Researcher: The exposed face of a β-sheet can put hydrophobic, polar and charged side chains side by side, and a binder has to cover the greasy ones without leaving the others cut off from water and unpaired. That is the problem for this nanobody against a polyhydroxyalkanoic acid system family protein from Sphingomicrobium.

The target sequence is: MTTPLEVELPHRLGKAEARARIAGNTHRLADAIPGAMAEVHEAWDGDWLTLTVGAMGQEVRALIEVEEALVKCRIDLPGVLGMFRAAIERAMKTHGEDLLLEDRSLD

The starting nanobody is: QVQLQESGGGLVQPGGSLRLSCAASGLTFGIDRMSWYRQAPGKERELVATTFLGFDVIQYADSVKGRFTISRDNAKNTVSLQMNSLKPEDTAVYYCNLRRVLRGELYDYWGQGTQVTVSS

Modelled complex:
């Protein structure tokens, strides 16, 4: 059994704005996963966002909690993607930090 | 088809303990949230404890924190609720709930409930 990958992303947007940015950009989070299919299935349940995407014949599942000043991401990586865990973590931090910048510039 | 089966309810004196179990049958892919709810006579059903299968996320209602513990066995798709230091106000029918996310859709499944009665 592998422990879910955890990424925490501080922000100053407040819950509503952070949620809106995440909802509009779920594809960017999937881009961090090698071999990910383009289609991302998402569902909101209160302040929880659930994401699933196929990658390398497996299903990657993520649970994202949106708080007033923090976004907590947990990603359940199938064993075949375990070798990419560190790279996925780094990419999610980079994409997430960029997405949640208070004063976004064009990038 | 998803089926939920609760067990473990009963009559207990104040200060006592009970352990409830909920077994889920069906497919386990996707993201599954398993929860315990309770409903006392004349009151609305309320959330007691919740967890996401495959993740270590757990939340409790304030009224049960420190007394109740939710646990899971992912291999058996079973969630348990250990209820300690029971009080008369814990008397209710306890329901197991599975909320399944499958291809972006939410599906709720409910067990039939198990009666917990705390009385001297």
């Amino acid at each position: 059994m592998t422990t879910p990958l955890e990424v925490e992303l501080p922000h100053r947007l407040g819950k509503a704005e952070a949620r809106a940015r995440i909802a509009g950009n779920t594809h960017r989070l999937a881009d961090a996963i090698p071999g990910a299919m383009a289609e991302v299935h998402e569902a909101w349940d209160g302040d929880w966002l659930t994401l699933t995407v196929g990658a390398m014949g497996q299903e990657v599942r993520a649970l994202i909690e949106v708080e007033e000043a923090l976004v907590k991401c947990r990603i359940d990586l199938p064993g075949v993607l375990g070798m990419f865990r560190a790279a996925i973590e780094r990419a999610m931090k980079t994409h997430g930090e960029d997405l949640l910048l208070e004063d976004r510039s064009l990038d | 088809q998803v089926q939920l089966q609760e067990s473990g309810g009963g009559l207990v004196q104040p200060g006592g303990s009970l352990r409830l179990s909920c077994a889920a049958s069906g497919l386990t892919f996707g993201i599954d949230r398993m929860s315990w709810y309770r409903q006392a006579p004349g009151k609305e059903r309320e959330l007691v404890a919740t967890t996401f299968l495959g993740f270590d996320v757990i939340q409790y209602a304030d009224s049960v924190k420190g007394r109740f513990t939710i646990s899971r066995d992912n291999a058996k798709n079973t969630v348990s609720l250990q209820m300690n230091s029971l009080k008369p106000e814990d008397t209710a029918v306890y329901y197991c709930n599975l909320r399944r996310v499958l291809r972006g859709e939410l599906y709720d499944y409910w067990g039939q409930g198990t009666q917990v009665t705390v009385s001297s």

Numbering runs sequentially along each chain and follows no antibody scheme. How do the two meet?

Modeller: Every structure and binding effect discussed here is predicted by computation, not measured. In the binder's CDR2, Phe52, Phe55, Val57 and Gln59 cover a patch around the target's Trp48, Leu63 and Arg74. From CDR1, Ile31 rests on target Thr50 and Arg61. Binder Arg33 and Arg99 form salt bridges with target Asp45, while Val101, Arg103 and Leu106 of CDR3 lie over target His41, Ala43 and Thr50.

Researcher: What happens with Gly30Ser in CDR1 together with Gly104Pro in CDR3?

Modeller: The pair is predicted to be very damaging. Originally, binder Gly30 grazes target Arg61, and binder Gly104 skims target His41, Glu42 and Ala43. The mutant has no reliable bound arrangement. Glycine allows backbone shapes that other residues, especially proline, resist, so a loop may be distorted, but neither mutation can be blamed alone. The starting sequence remains the working design, on which each mutant is built.

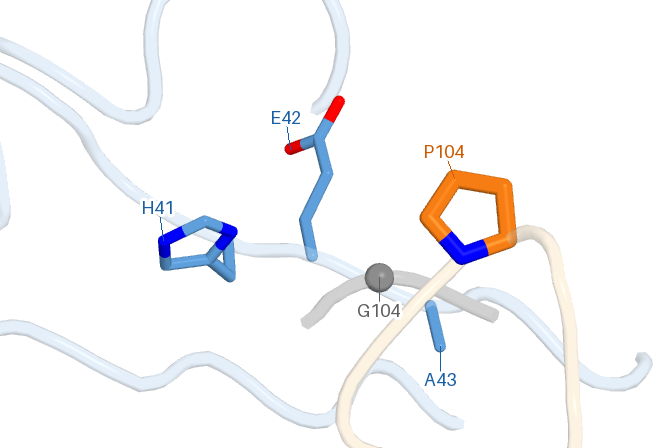
Gly104Pro beside target His41, Glu42 and Ala43, with the old residue gray, the new one orange and the target's residues blue. Only one of the repeated predictions is pictured each time, with dashes for its possible hydrogen bonds; the text follows the consensus of the predictions, so the two can differ.

Researcher: And Phe55Met, in CDR2?

Modeller: A large predicted loss, so phenylalanine stays. Its ring lies against target Pro4, Arg61, Ala62, Leu63, Arg74 and Asp76, whereas the methionine mutant cannot be placed with confidence. Methionine is hydrophobic too, but a flexible chain probably cannot replace a broad, flat ring here.

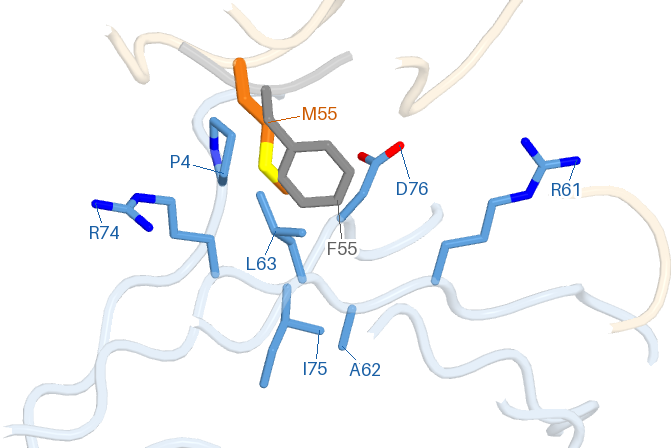
Phe55Met among target residues including Pro4, Arg61, Leu63 and Arg74.

Researcher: What about Phe52Ser with Val57Ala, in the same loop?

Modeller: That is predicted to be severely damaging, and neither is kept. Both original side chains touch target Trp48 and Leu63, and the valine also reaches target Arg74. With both shortened, no dependable complex emerges. Lost hydrophobic cover is a likely cause, though the two effects are not separated.

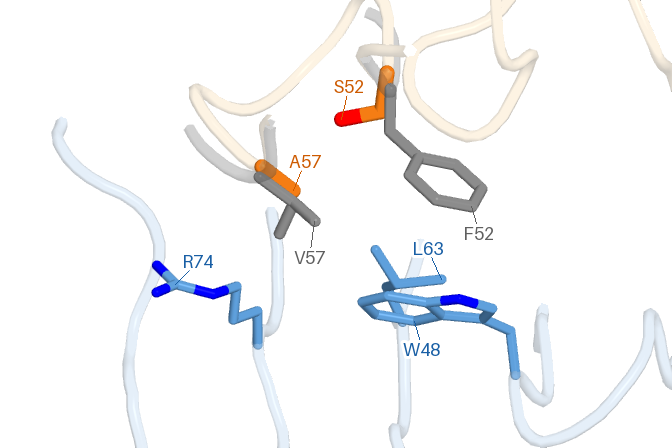
Phe52Ser and Val57Ala, overlaid on the earlier design's pose, with target Trp48, Leu63 and Arg74.

Researcher: How does Gly30Glu fare alongside Asp56Gln in CDR2?

Modeller: It gives a large predicted loss and is dropped. The glycine only brushes target Arg61, and the aspartate only brushes target Arg74, yet the mutant's placement becomes uncertain. Such light contacts do not explain the result. A glutamate near an arginine can look attractive, but proximity does not guarantee a salt bridge.

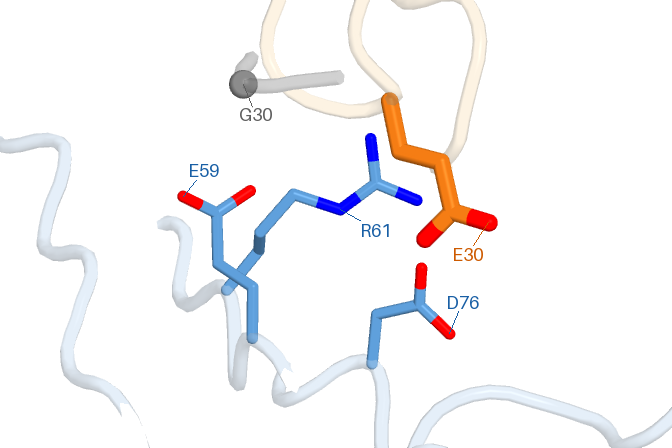
Gly30Glu, overlaid on the earlier design's pose, near target Glu59, Arg61 and Asp76.

Researcher: What does Leu106Glu do in CDR3?

Modeller: It is predicted to be damaging, so leucine remains. The leucine sits against target Ala43, and the mutant offers no trustworthy pose for comparison. Alanine's methyl group cannot compensate a carboxylate for lost water, which may account for the cost.

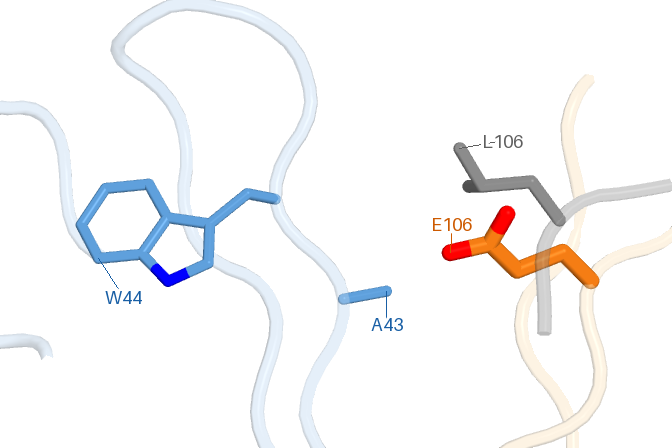
Leu106Glu next to target Ala43 and Trp44.

Researcher: And Phe29Leu, in CDR1?

Modeller: This is predicted to be advantageous, and Leu29 enters the working design. Neither side chain makes a lasting contact with the target, so the contacts give no explanation. The smaller residue might change how CDR1 settles against the rest of the nanobody, but that is conjecture.

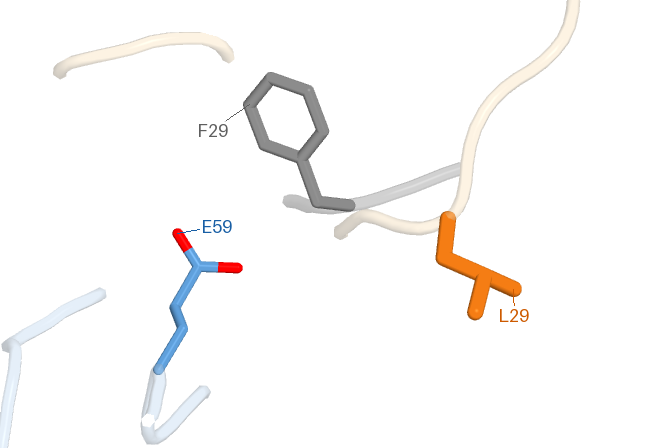
Phe29Leu shown with target Glu59.

Researcher: What comes of Gly104Trp?

Modeller: A large predicted loss, and glycine is retained. Its light touch on target His41, Glu42 and Ala43 gives way to a complex too uncertain to interpret. Because this mutation stands alone, it suggests that the position needs either very little bulk or glycine's backbone freedom.

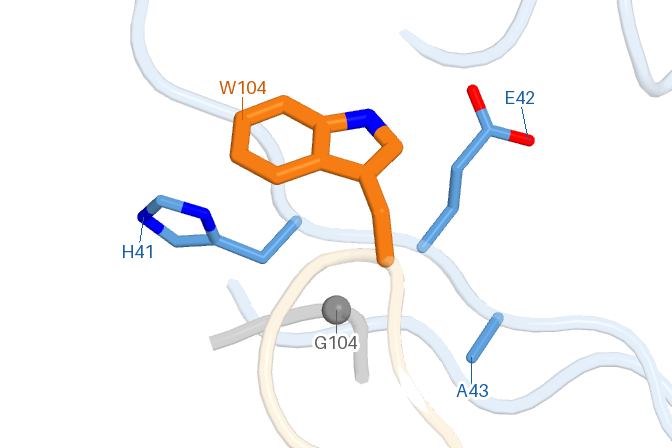
Gly104Trp beside target His41, Glu42 and Ala43.

Researcher: How about Gly54Asp, in CDR2?

Modeller: A predicted gain, so Asp54 joins Leu29 in the working design. The glycine scarcely reaches target Pro4, while the aspartate lies against target Arg61 and forms a salt bridge with it. Elsewhere, binder Arg33 gains contact with target Trp48, binder Phe55 loses a contact it has with target Ile75 in the preceding design, and binder Leu106 leaves target Ala43. Pairing a charge beside the hydrophobic patch plausibly outweighs those losses.

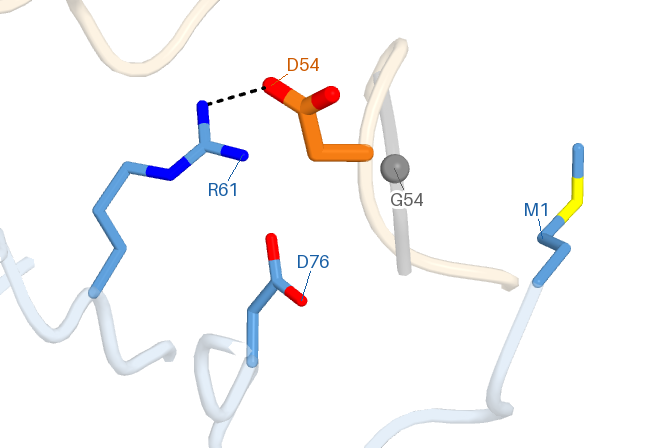
Gly54Asp with target Met1, Arg61 and Asp76.

Researcher: On that background, what does Gly104Leu do?

Modeller: It is predicted to be strongly damaging and is not adopted. Leucine presses on target His41 and Glu42, which glycine only skims, and binder Leu106 picks up target Asp45. The added contacts do not explain a loss. As with tryptophan, a side chain here may strain the loop or crowd its approach to the strand.

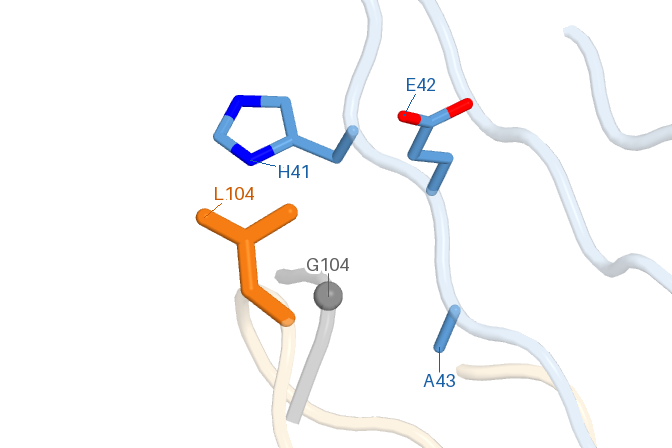
Gly104Leu alongside target His41, Glu42 and Ala43.

Researcher: What about Phe55Tyr?

Modeller: The predicted loss is large, so phenylalanine stays. Tyrosine keeps contact with target Pro4, Leu63, Arg74 and Asp76 and adds a hydrogen bond to that aspartate, but it gives up target Arg61 and Ala62. The working design's hydrogen bond from the Gly30 backbone to target Arg61 also goes, as does binder Val57's contact with target Leu63. Accommodating the hydroxyl may shift the ring and disturb its neighbours.

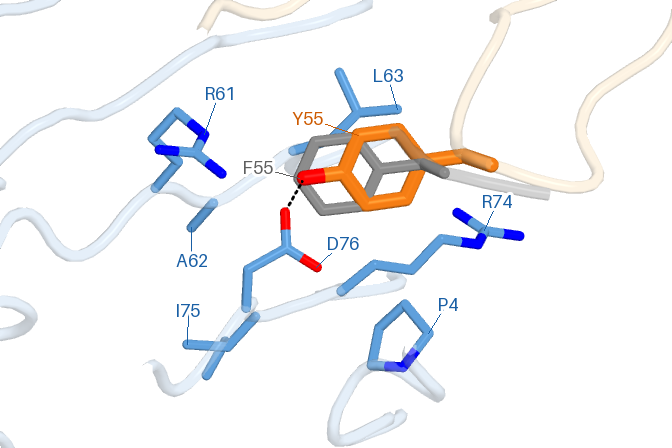
Phe55Tyr among target residues including Arg61, Ala62, Leu63 and Asp76.

Researcher: And Phe52Tyr?

Modeller: That is predicted to be highly damaging, and it is set aside. Either ring contacts target Trp48 and Leu63. Binder Gln59 gains a hydrogen bond to target Glu65, while binder Arg33 comes away from target Trp48. These modest changes hardly explain so large an effect, though a hydroxyl may be costly to bury at this spot.

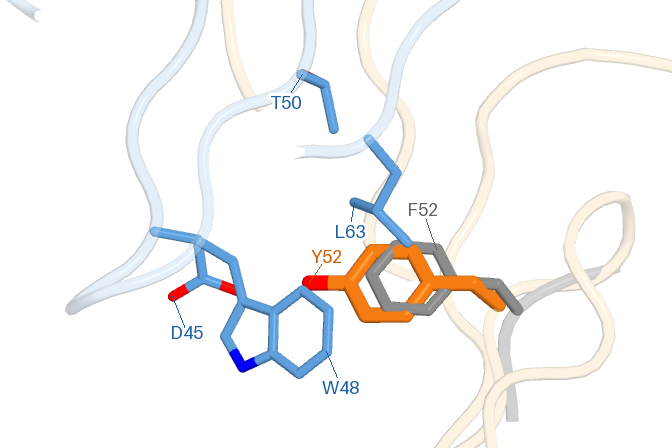
Phe52Tyr near target Asp45, Trp48, Thr50 and Leu63.

Researcher: How does Phe55Trp compare with the working design?

Modeller: It is predicted to be tolerated, with no clear change, so phenylalanine is kept. Tryptophan preserves the ring's contacts, including target Arg61 and Ala62, and adds a hydrogen bond to target Asp76. Binder Leu106 regains target Ala43, while binder Val101 loses target Thr50. Since tyrosine bonds to the same aspartate and fares much worse, keeping the full spread of packing seems to matter more than that bond.

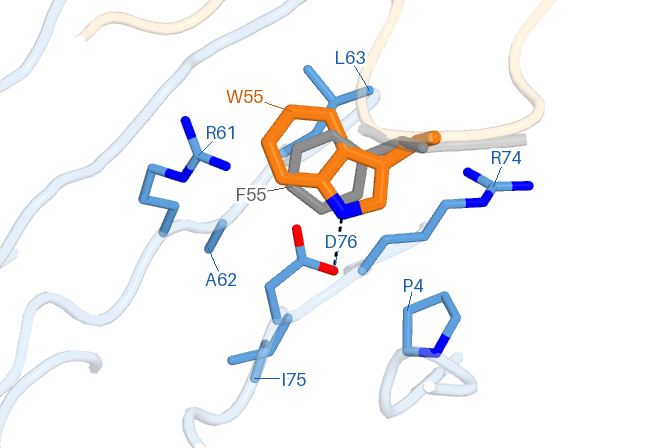
Phe55Trp among target residues including Pro4, Arg61, Ala62 and Asp76.

Researcher: What if Asp54Gly is combined with Val57Ala?

Modeller: The result is a predicted loss, and both are discarded. Returning to glycine removes the salt bridge to target Arg61, and alanine only grazes target Trp48, Leu63 and Arg74, where valine sits snugly. Binder Phe55 regains target Ile75, and the backbone of binder Asp56 hydrogen-bonds to target Arg74, apparently without making up the difference. Undoing the earlier gain at position 54 could suffice, so the valine's share is unclear.

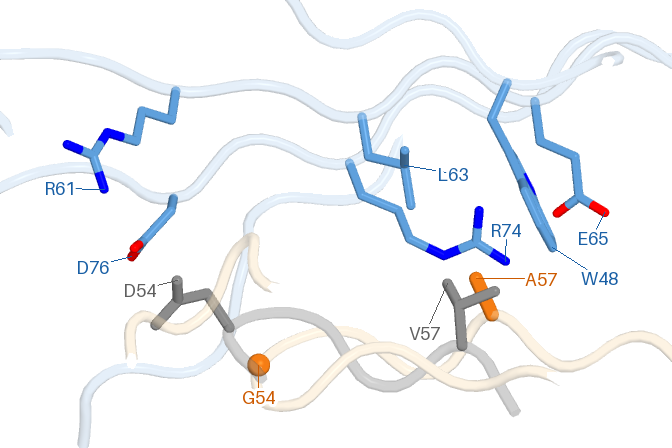
Asp54Gly and Val57Ala with target residues including Trp48, Arg61, Leu63 and Arg74.

Researcher: And Phe52Tyr together with Phe55Ile?

Modeller: They are predicted to be very damaging, so both phenylalanines remain. Between them, the original rings cover the target from Trp48 across Leu63 to Pro4, but the mutant finds no convincing position. Phe52Tyr is already a large predicted loss alone, so this says little about isoleucine itself.

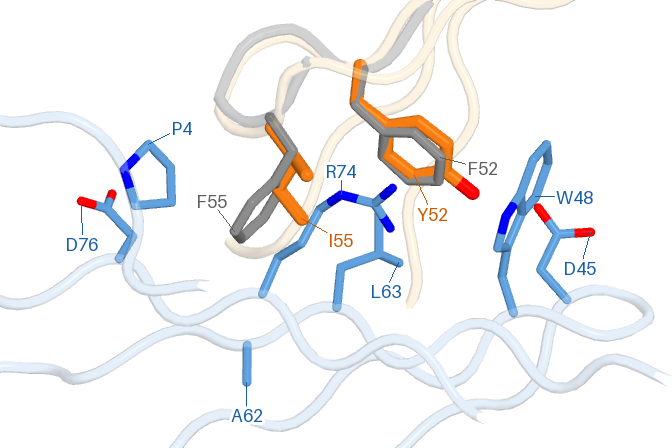
Phe52Tyr and Phe55Ile, overlaid on the earlier design's pose, with target residues including Pro4, Trp48 and Leu63.

Researcher: Back in CDR1, what does Ile31His do?

Modeller: It brings a large predicted loss and is not carried forward. In the working design, isoleucine contacts target Thr50, Thr52 and Arg61. Histidine keeps the arginine but leaves both threonines, touching and hydrogen-bonding to target Asp76 instead. The binder also loses Gly30's backbone bond to target Arg61, Arg33's contact with target Trp48 and Phe55's with target Pro4, despite added packing on target Asp45 and Ala43. The polar ring appears to trade a close fit for a bond that unsettles its surroundings.

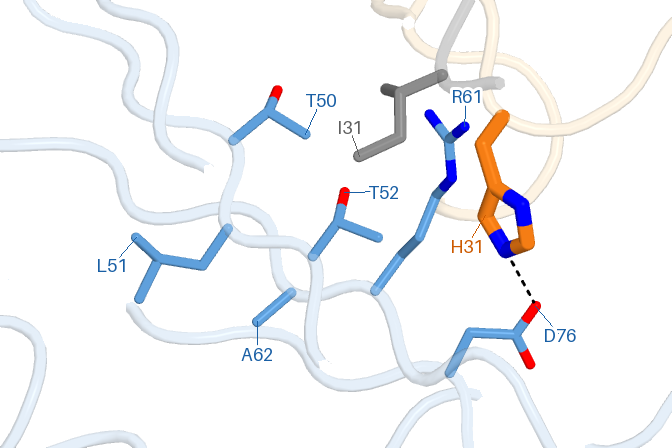
Ile31His with target residues including Thr50, Thr52, Arg61 and Asp76.

Researcher: What about Val101Thr with Glu105Arg, both in CDR3?

Modeller: The pair is predicted to be advantageous, and both enter the working design. Valine touches target Ala43 and Thr50. The similarly shaped threonine lets go of the alanine but stays against target Thr50 and hydrogen-bonds to it. Binder Arg99 stops packing against target Asp45, though their salt bridge persists. Position 105 has no stable target contact with either residue, but its charge reversal could suit the acidic groups on this face. Either mutation, or both, could supply the gain.

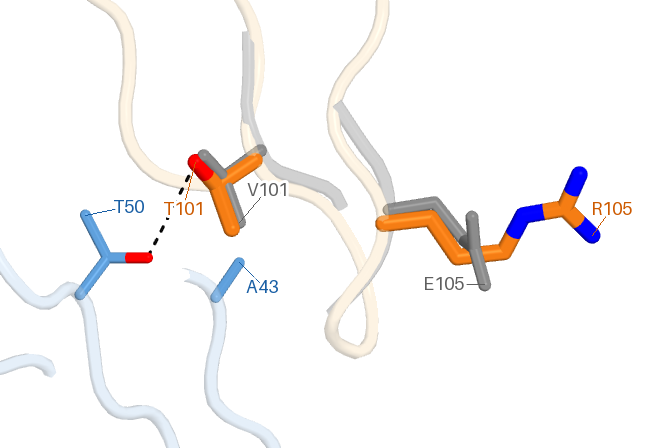
Val101Thr and Glu105Arg shown with target Ala43 and Thr50.

Researcher: How does Ile31Leu fare?

Modeller: It is predicted to be strongly damaging, so isoleucine stays. Leucine retains target Arg61 but loses target Thr50 and Thr52, and binder Gly30 no longer bonds to that arginine. Binder Arg99 and Leu106 gain packing on target Asp45. Histidine forfeits the same threonines and backbone bond, which suggests that isoleucine's shape, branched close to the backbone, matters beyond its hydrophobicity.

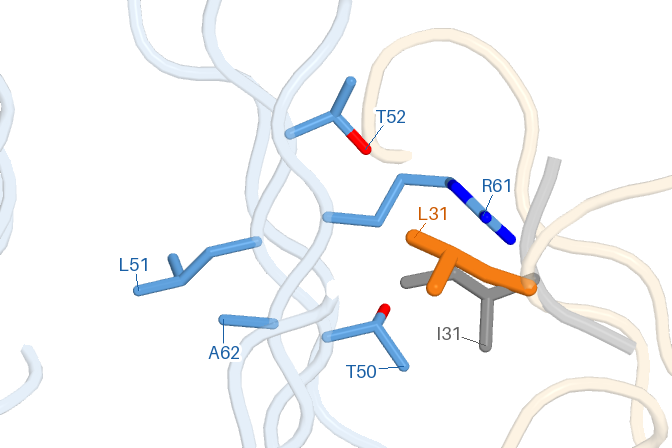
Ile31Leu with target residues including Thr50, Thr52 and Arg61.

Researcher: And Asp56Leu, in CDR2?

Modeller: It is predicted to be tolerated, essentially neutral, and the aspartate is left in place. Both residues make only glancing contact with target Arg74, so the negative charge here probably contributes little.

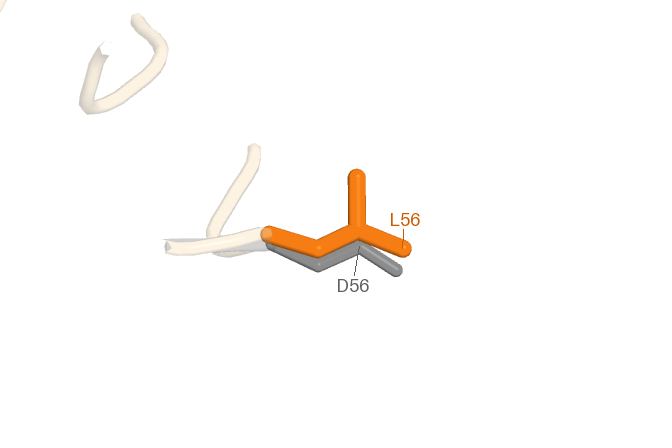
Asp56Leu, with no target residue near enough to be drawn.

Researcher: Which design comes out best overall?

Modeller: The one carrying Phe29Leu, Gly54Asp, Val101Thr and Glu105Arg. It shows a large predicted gain over the start, and its interface is modelled with confidence.

Its sequence is: QVQLQESGGGLVQPGGSLRLSCAASGLTLGIDRMSWYRQAPGKERELVATTFLDFDVIQYADSVKGRFTISRDNAKNTVSLQMNSLKPEDTAVYYCNLRRTLRGRLYDYWGQGTQVTVSS

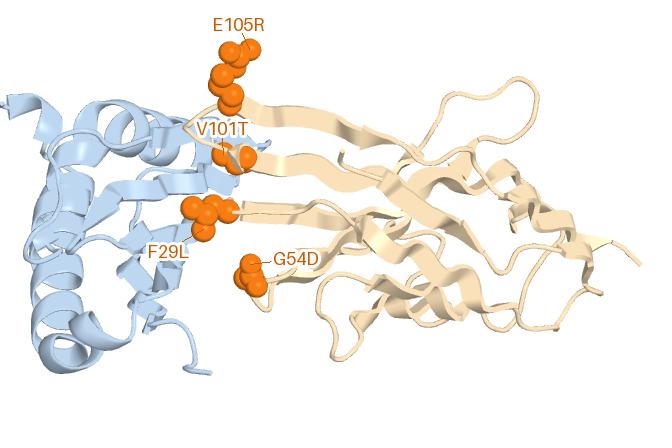
The whole final complex, with the target pale blue, the binder pale orange and the side chains that differ from the start as orange spheres.

Researcher: So what does this target want from a binder?

Modeller: The predictions favor a closely fitted hydrophobic centre with paired charges around it. On the binder, that means Phe52 and Val57 over target Trp48 and Leu63, phenylalanine or tryptophan at 55, and Ile31 against target Thr50, Thr52 and Arg61. Binder Asp54 and the Gly30 backbone engage that same arginine, while binder Arg33 and Arg99 pair with target Asp45. The predictions also favor leucine at binder position 29 and, as a pair, threonine at 101 with arginine at 105.

They disfavor tyrosine at binder position 52 or 55, methionine at 55, leucine or histidine at 31, glutamate at 106, and bulky replacements for Gly104. On this surface, a new polar bond looks most useful when the packing of binder positions 31, 52 and 55 stays largely intact.